Target, eukaryotic hydroxyacylglutathione hydrolase: MEAVVVPLLSDNYGYLLVDKATREAAAIDPVEPKKVLAAAEENNADIKYVLTTHSHWDHAGGNAEFKRLRPSVTIFGGRGDGADAVDQEVWDDDSLDIGSIKVSVLATPCHTPGHVCYYATAGDDRAVFTGDTLFIGGCGNFNQGTPQMMYDALYTKLGRLPDDTRVYVGHEYTVKNLTFARVVEPDNRAVQEKLAWAEEQRQAGQYTVPSTIGEEKAFNPFMRCHETPVHAYCGTADAVTALATVRERKTAWGRVK

Starting nanobody, numbered sequentially along the chain: QVQLQESGGGLVQAGGSLRLSCTTSGFTFSRYSMSWFRQAPGEEREFVGAINSDIIITDYADSVKGRFTISRDNAKNTFYLQMNSLKTEDTAVYYCAARGGYSDFLYDPDDHEYWGQGTQVTVSS

Here is the predicted structure of the unmutated complex.
Amino acid sequence: MEAVVVPLLSDNYGYLLVDKATREAAAIDPVEPKKVLAAAEENNADIKYVLTTHSHWDHAGGNAEFKRLRPSVTIFGGRGDGADAVDQEVWDDDSLDIGSIKVSVLATPCHTPGHVCYYATAGDDRAVFTGDTLFIGGCGNFNQGTPQMMYDALYTKLGRLPDDTRVYVGHEYTVKNLTFARVVEPDNRAVQEKLAWAEEQRQAGQYTVPSTIGEEKAFNPFMRCHETPVHAYCGTADAVTALATVRERKTAWGRVK
Amino acid sequence: QVQLQESGGGLVQAGGSLRLSCTTSGFTFSRYSMSWFRQAPGEEREFVGAINSDIIITDYADSVKGRFTISRDNAKNTFYLQMNSLKTEDTAVYYCAARGGYSDFLYDPDDHEYWGQGTQVTVSS
Repeated sequence: MEAVVVPLLSDNYGYLLVDKATREAAAIDPVEPKKVLAAAEENNADIKYVLTTHSHWDHAGGNAEFKRLRPSVTIFGGRGDGADAVDQEVWDDDSLDIGSIKVSVLATPCHTPGHVCYYATAGDDRAVFTGDTLFIGGCGNFNQGTPQMMYDALYTKLGRLPDDTRVYVGHEYTVKNLTFARVVEPDNRAVQEKLAWAEEQRQAGQYTVPSTIGEEKAFNPFMRCHETPVHAYCGTADAVTALATVRERKTAWGRVK
Repeated sequence: QVQLQESGGGLVQAGGSLRLSCTTSGFTFSRYSMSWFRQAPGEEREFVGAINSDIIITDYADSVKGRFTISRDNAKNTFYLQMNSLKTEDTAVYYCAARGGYSDFLYDPDDHEYWGQGTQVTVSS
């Protein structure tokens, strides 16, 4: 399977998930429909579905226009999230096929009440589209949820995926996220190396997506709340309390200029 | 063309109040996150407060909490800063800024696509 990265708005990522054999595809979070459709034409992708990660306008806000331009698509979105123009609601363990690609839905409520991630497999190839639940080196804010809900999303759902699963996130936040990750764990070589790589990528005008689940466990402080260095930083061994503390301190750190 | 225009700045005595307005055009206002920043001479731009697009999440710098209030009127395409109990250290040029969609980084000036020209606020002792 192919994942085509489509930069949208200031720092959003949409995607085309394409079955190589049939060229059948899904568009993930196509907030600028004409830009996504142009990318589909360039890549010979036949869009059958829209996969909506959550209801925020910068993800779902293009769904109505997308339907007008392509009336035959089916627009999926998480149960109860209220995402625009959703034809069919999905929840945990629901599935669909895109040609030979198998897509499983992971319910990850926190960032929004109905946030979902899409886990795609084709043979040994694995990808997950995480919207604003998991970022490279970070996670979405959870002012509308709880630390326990984000813990469940990151550890019980996403963290149980195979380590070689490619992670496609909703925003280009990698340099900002890893700059803070270095504050949490200044001696973590995985943080140091990924940050240096991400800086080079951004200076060259290149994307930082995808990462992998295995990589995120090595450098993402929100995926490392069971690790001794993160406990030391937070002053607690309780993983949910550590996750809340990391979020709180990241926000405070980011406000200092 | 996108335009942001601040107004309502001026000279005020310490302990006084001012209300700033940011009038916008050229984009769908309700779909943009809006922020106030300020800059004193020779200093970096400083975050004051922000409100996200889809969810009314109001965030404030610690230095202004309890004194400043942010609001928006989507029908008028206008973003406001109510400043009460003003102090001499609040003296600065105040800027409104906008970025499309939701963001976790509204406190960062580099997160914003569009900026107003600024309005001077001067607080005398």

All structures and changes in binding described here were predicted by computation, and none was measured.

## Mutant 1: R31K, F105S

With R31K in CDR1 and F105S in CDR3, computed binding went down sharply. In the starting design, R31 lay against target W57, and F105 against target Y173 and K176. The mutant could not be placed reliably on the target. Trading an aromatic ring for serine was the more drastic change and plausibly the costlier one. The starting design remained the incumbent.

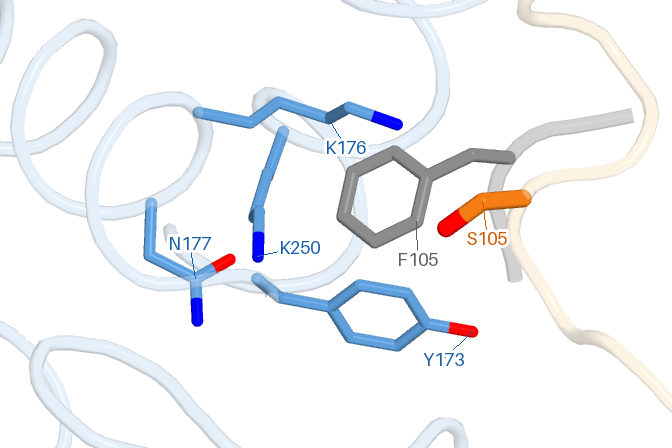
F105S beside target Y173 and K176, with the old side chain in gray, the new in orange and target residues in blue. Dashes in these pictures mark polar contacts in a single prediction; the text goes by what most predictions agree on, which may be fewer bonds.

## Mutant 2: G100E, D104E

The CDR3 substitutions G100E and D104E improved predicted binding. E100 reached target L9, whereas glycine had made no steady contact. D104 had hydrogen-bonded to target N141; E104 instead formed salt bridges with target R247 and K250, stayed against Y173 and bonded to it through its own backbone.

Glutamate's extra methylene probably brought the charge within reach of that basic pair, though either substitution could have driven the gain. Binder D54 and Y102 lost contact with target H56, and binder D108 with target K257. Both substitutions were carried forward.

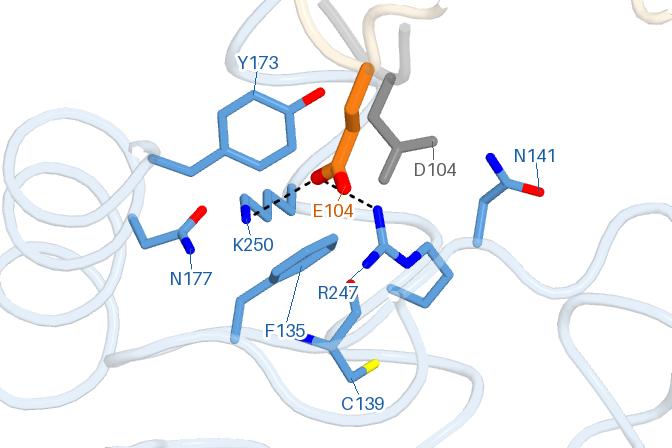
D104E among target N141, Y173, R247 and K250.

## Mutant 3: R31G, R99Y

Combining R31G in CDR1 with R99Y in CDR3 gave a poorer predicted binder, which was set aside. G31 only grazed target W57. Y99 rested on target S10 and hydrogen-bonded to D11, but could not reproduce arginine's salt bridge to that aspartate. The lost charge pairing, the reduced cover of W57, or both may have outweighed the return of binder D54 to target H56.

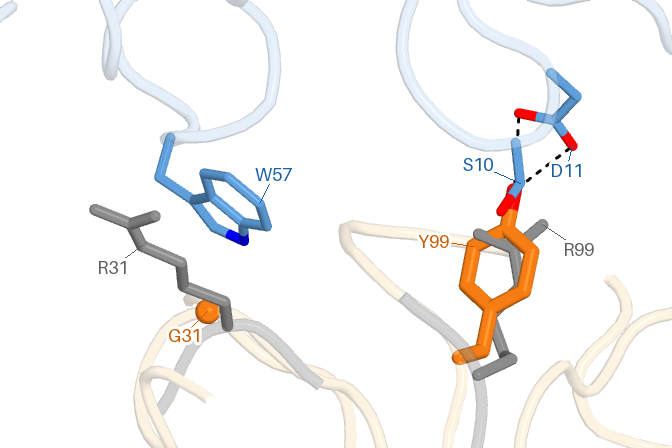
R99Y and R31G with target S10, D11 and W57.

## Mutant 4: I55G, E100R

Predicted binding was essentially unchanged by I55G in CDR2 and E100R in CDR3. Glycine gave up the isoleucine's contact with target H56, while R100 lay against target L9 as glutamate had. Unless the two effects cancelled, neither that H56 contact nor the sign of the charge at position 100 mattered much. The incumbent stayed.

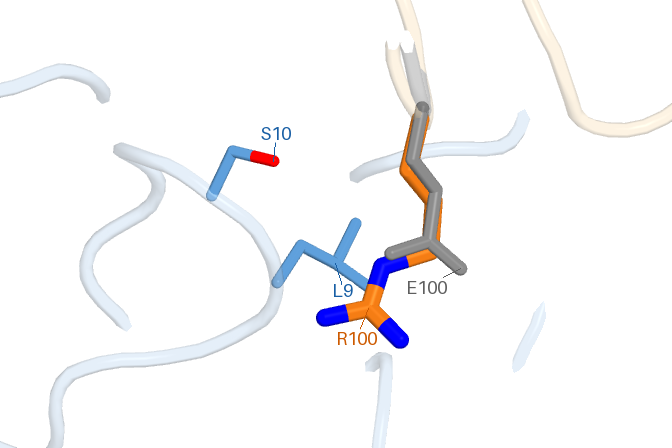
E100R next to target L9 and S10.

## Mutant 5: D59R, S103M, D108N

The calculation strongly disfavored D59R in CDR2 together with S103M and D108N in CDR3, and none was kept. In the incumbent, D59 and D108 formed salt bridges with target R255 and K176 respectively, and S103 brushed target Y173. No dependable model of the mutant complex emerged, but removing two acids and setting an arginine near R255 probably suited this basic surface poorly.

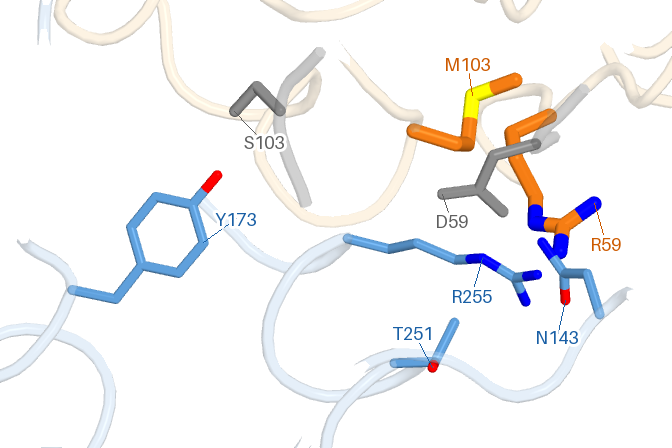
D59R and S103M with target Y173 and R255.

## Mutant 6: S103W, E104I, E113L

The CDR3 mutant S103W, E104I and E113L ranked far lower and was dropped. Its position on the target was uncertain. Isoleucine could not keep E104's salt bridges to target R247 and K250, nor leucine a side-chain hydrogen bond to target S10, E113's partner. Tryptophan may also have crowded the loop near target Y173.

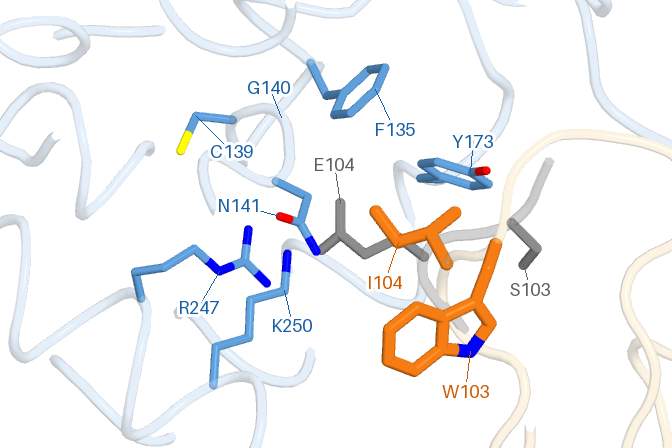
E104I and S103W near target Y173, R247 and K250.

## Mutant 7: I55A, F105L, Y107S

I55A in CDR2, with F105L and Y107S in CDR3, reduced predicted binding. A55 lost the contact with target H56, L105 still met target Y173 and K176, and S107 touched target R255 where tyrosine had touched G254. Binder Y102 regained target H56, and binder E104 bonded to the backbone of target N141. Even so, three smaller side chains probably buried less surface. The incumbent was retained.

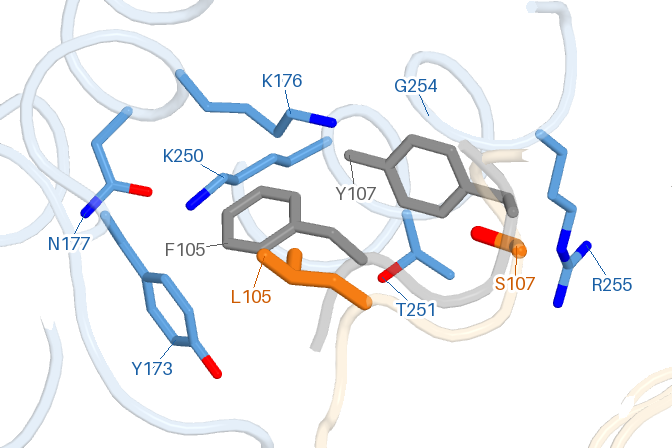
F105L and Y107S with target Y173, K176, G254 and R255.

## Mutant 8: Y102K, S103I

Computed binding went down with Y102K and S103I in CDR3, so the pair was not adopted. Y102 had hydrogen-bonded to target N141, and S103 had lightly touched target Y173. With no reliable geometry for the mutant, the contacts could not show which substitution was responsible.

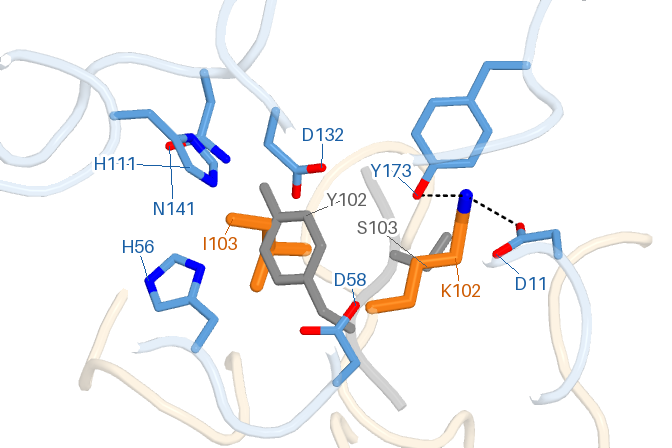
Y102K and S103I among target D58, D132, N141 and Y173.

## Mutant 9: R99P, F105L

R99P and F105L, both in CDR3, made a much poorer predicted binder and were discarded. The binding mode was unresolved. Proline removed the charge that paired with target D11 and may have distorted the loop, while leucine offered no ring to target Y173 and K176.

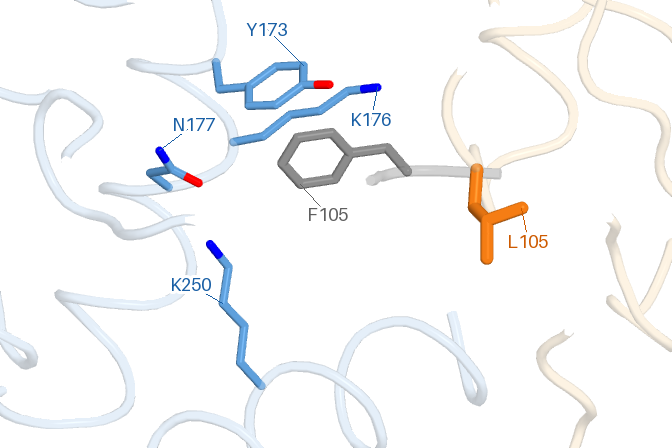
F105L near target Y173 and K176, with the mutant laid onto the incumbent's pose.

## Mutant 10: R31H, Y102K

Pairing R31H in CDR1 with Y102K in CDR3 sent computed binding up. H31 kept the contact with target W57 and added a hydrogen bond to it. K102 exchanged tyrosine's bond to target N141 for salt bridges with target D58 and D132 and hydrogen bonds to target H54, H56 and H59.

A long, positively charged side chain appeared to suit this acidic, histidine-rich pocket. Since mutant 8 also carried Y102K, the difference pointed to a cost from S103I, a benefit from R31H, or both. This mutant became the incumbent.

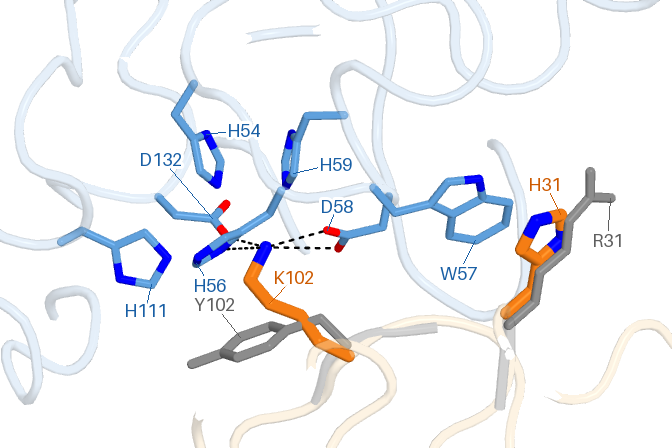
Y102K and R31H with target H56, W57, D58 and D132.

## Mutant 11: E104D, F105L

Predicted binding was greatly reduced by E104D and F105L in CDR3, and neither was kept. The complex could not be modelled with confidence. The shorter acid may have fallen short of target R247 and K250 just as leucine thinned the packing on target Y173 and K176. Each residue had appeared in a well-defined complex before, so the combination may have been the problem.

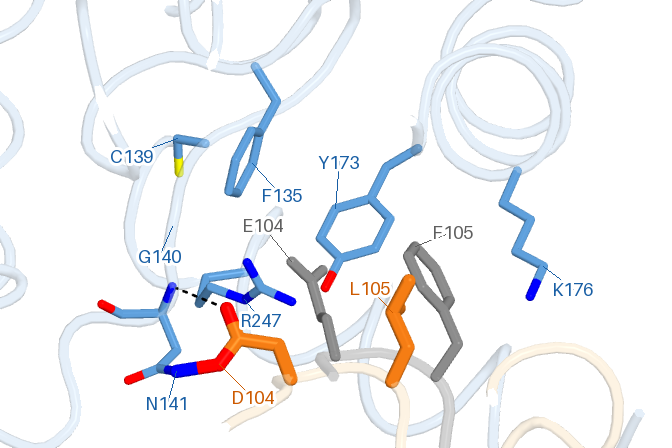
E104D and F105L beside target Y173, K176 and R247.

## Mutant 12: G101Q, S103R, F105R

With G101Q, S103R and F105R in CDR3, the design ranked far below the incumbent and was rejected. No trustworthy placement was found. G101 had skimmed target W57 and D58, and S103 target Y173, so larger residues may not have fitted. R105 also put a positive charge where a ring had met target K176.

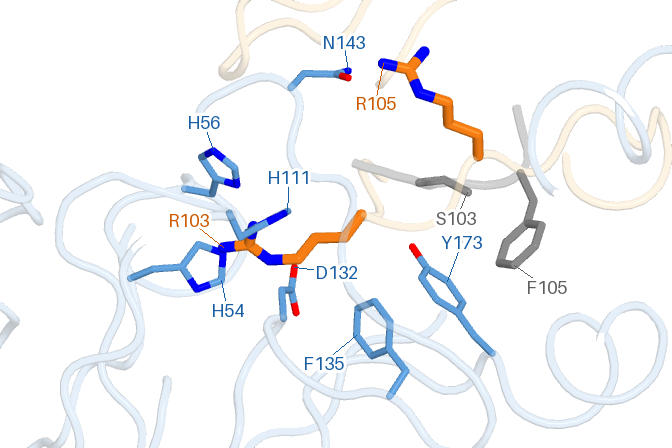
F105R and S103R laid onto the incumbent's pose, with target H56, D132, F135 and Y173.

## Mutant 13: K102T, S103M

K102T and S103M in CDR3 were disfavored by the calculation and left behind. Threonine lost lysine's salt bridges and hydrogen bonds, making only glancing contact with target D58, H171 and Y173, and M103 found no steady partner. Target W57 gained contacts with binder S53 and E100 but lost its hydrogen bond to H31. Vacating the pocket was a likely cost.

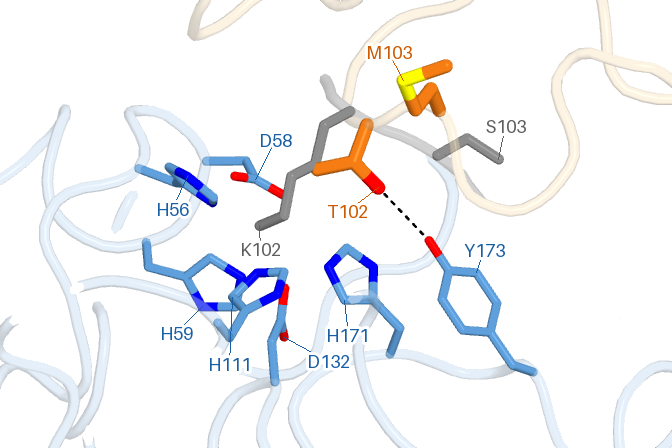
K102T and S103M among target D58, D132, H171 and Y173.

## Mutant 14: S103M, E104P

Computed binding fell steeply with S103M and E104P in CDR3, leaving the incumbent in place. The mutant had no well-defined position on the target. Proline could not pair with target R247 and K250, and its constrained backbone may have broken the hydrogen bond to target Y173. Methionine's share could not be separated.

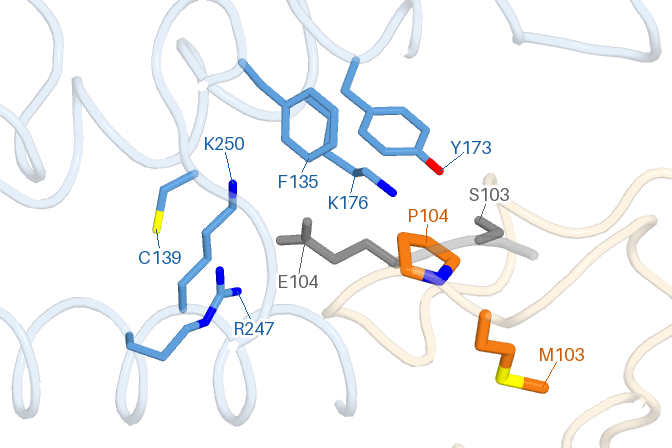
E104P and S103M with target Y173, R247 and K250.

## Mutant 15: I55G, K102Y, D108Q

The mutant carrying I55G in CDR2 with K102Y and D108Q in CDR3 ranked higher, and all three were kept. Position 55 had no steady contact before or after. Y102 gave up lysine's salt bridges but lay against target H56, H111 and N141, hydrogen-bonding to the last. Q108 traded a salt bridge with target K176 for a hydrogen bond to the backbone of target G254 and contact with K257.

Elsewhere, binder I57 reached target Q144 and binder S103 bonded to target Y173, although E104 no longer rested on that tyrosine and R99 came near the like charge of target K176. The gain may have reflected this wider resettling rather than any one substitution.

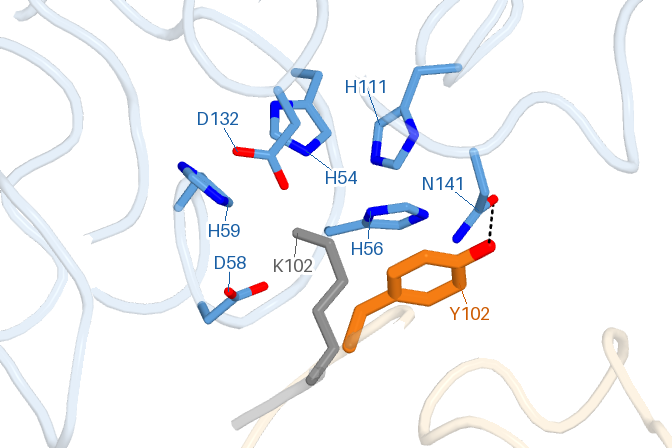
K102Y among target H56, D58, H111, D132 and N141.

## The best design and what the target favors

Mutant 15 was the best overall, differing from the start by R31H, I55G, G100E, D104E and D108Q. It was a far better predicted binder than the starting design, with a moderately confident modelled interface.

Final sequence: QVQLQESGGGLVQAGGSLRLSCTTSGFTFSHYSMSWFRQAPGEEREFVGAINSDGIITDYADSVKGRFTISRDNAKNTFYLQMNSLKTEDTAVYYCAAREGYSEFLYQPDDHEYWGQGTQVTVSS

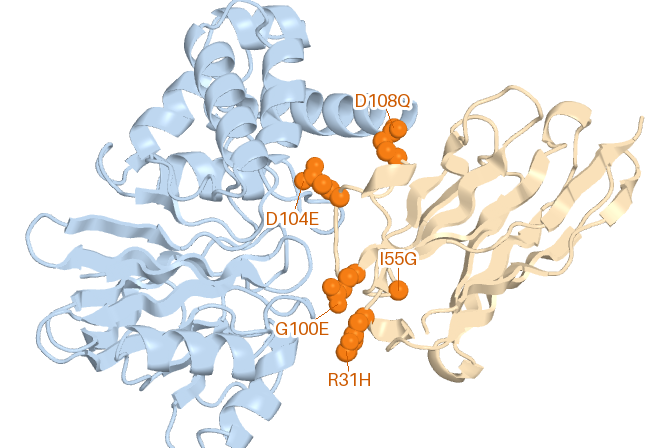
The final complex, with the target in pale blue, the binder in pale orange and side chains that differ from the start as orange spheres.

No substitution was tested alone, so preferences at single positions remained inferences. CDR3 carried most of the interface. There the predictions favored glutamate at 104 for target R247 and K250, phenylalanine at 105 against target Y173 and K176, arginine at 99 for target D11, and a small serine at 103. Position 102 suited a side chain long enough to enter the target's histidine-rich pocket, either tyrosine or lysine.

Around that core, the favored design set binder H31 on target W57, E100 on target L9, and Y107 and Q108 near target G254. It also kept binder D59, D111 and E113 paired with target R255, K176 and S10 respectively. Position 55 appeared to need no side chain.

The predictions disfavored every mutant that enlarged S103 or replaced R99, E104 or F105, as well as the one that put arginine at 59, opposite target R255.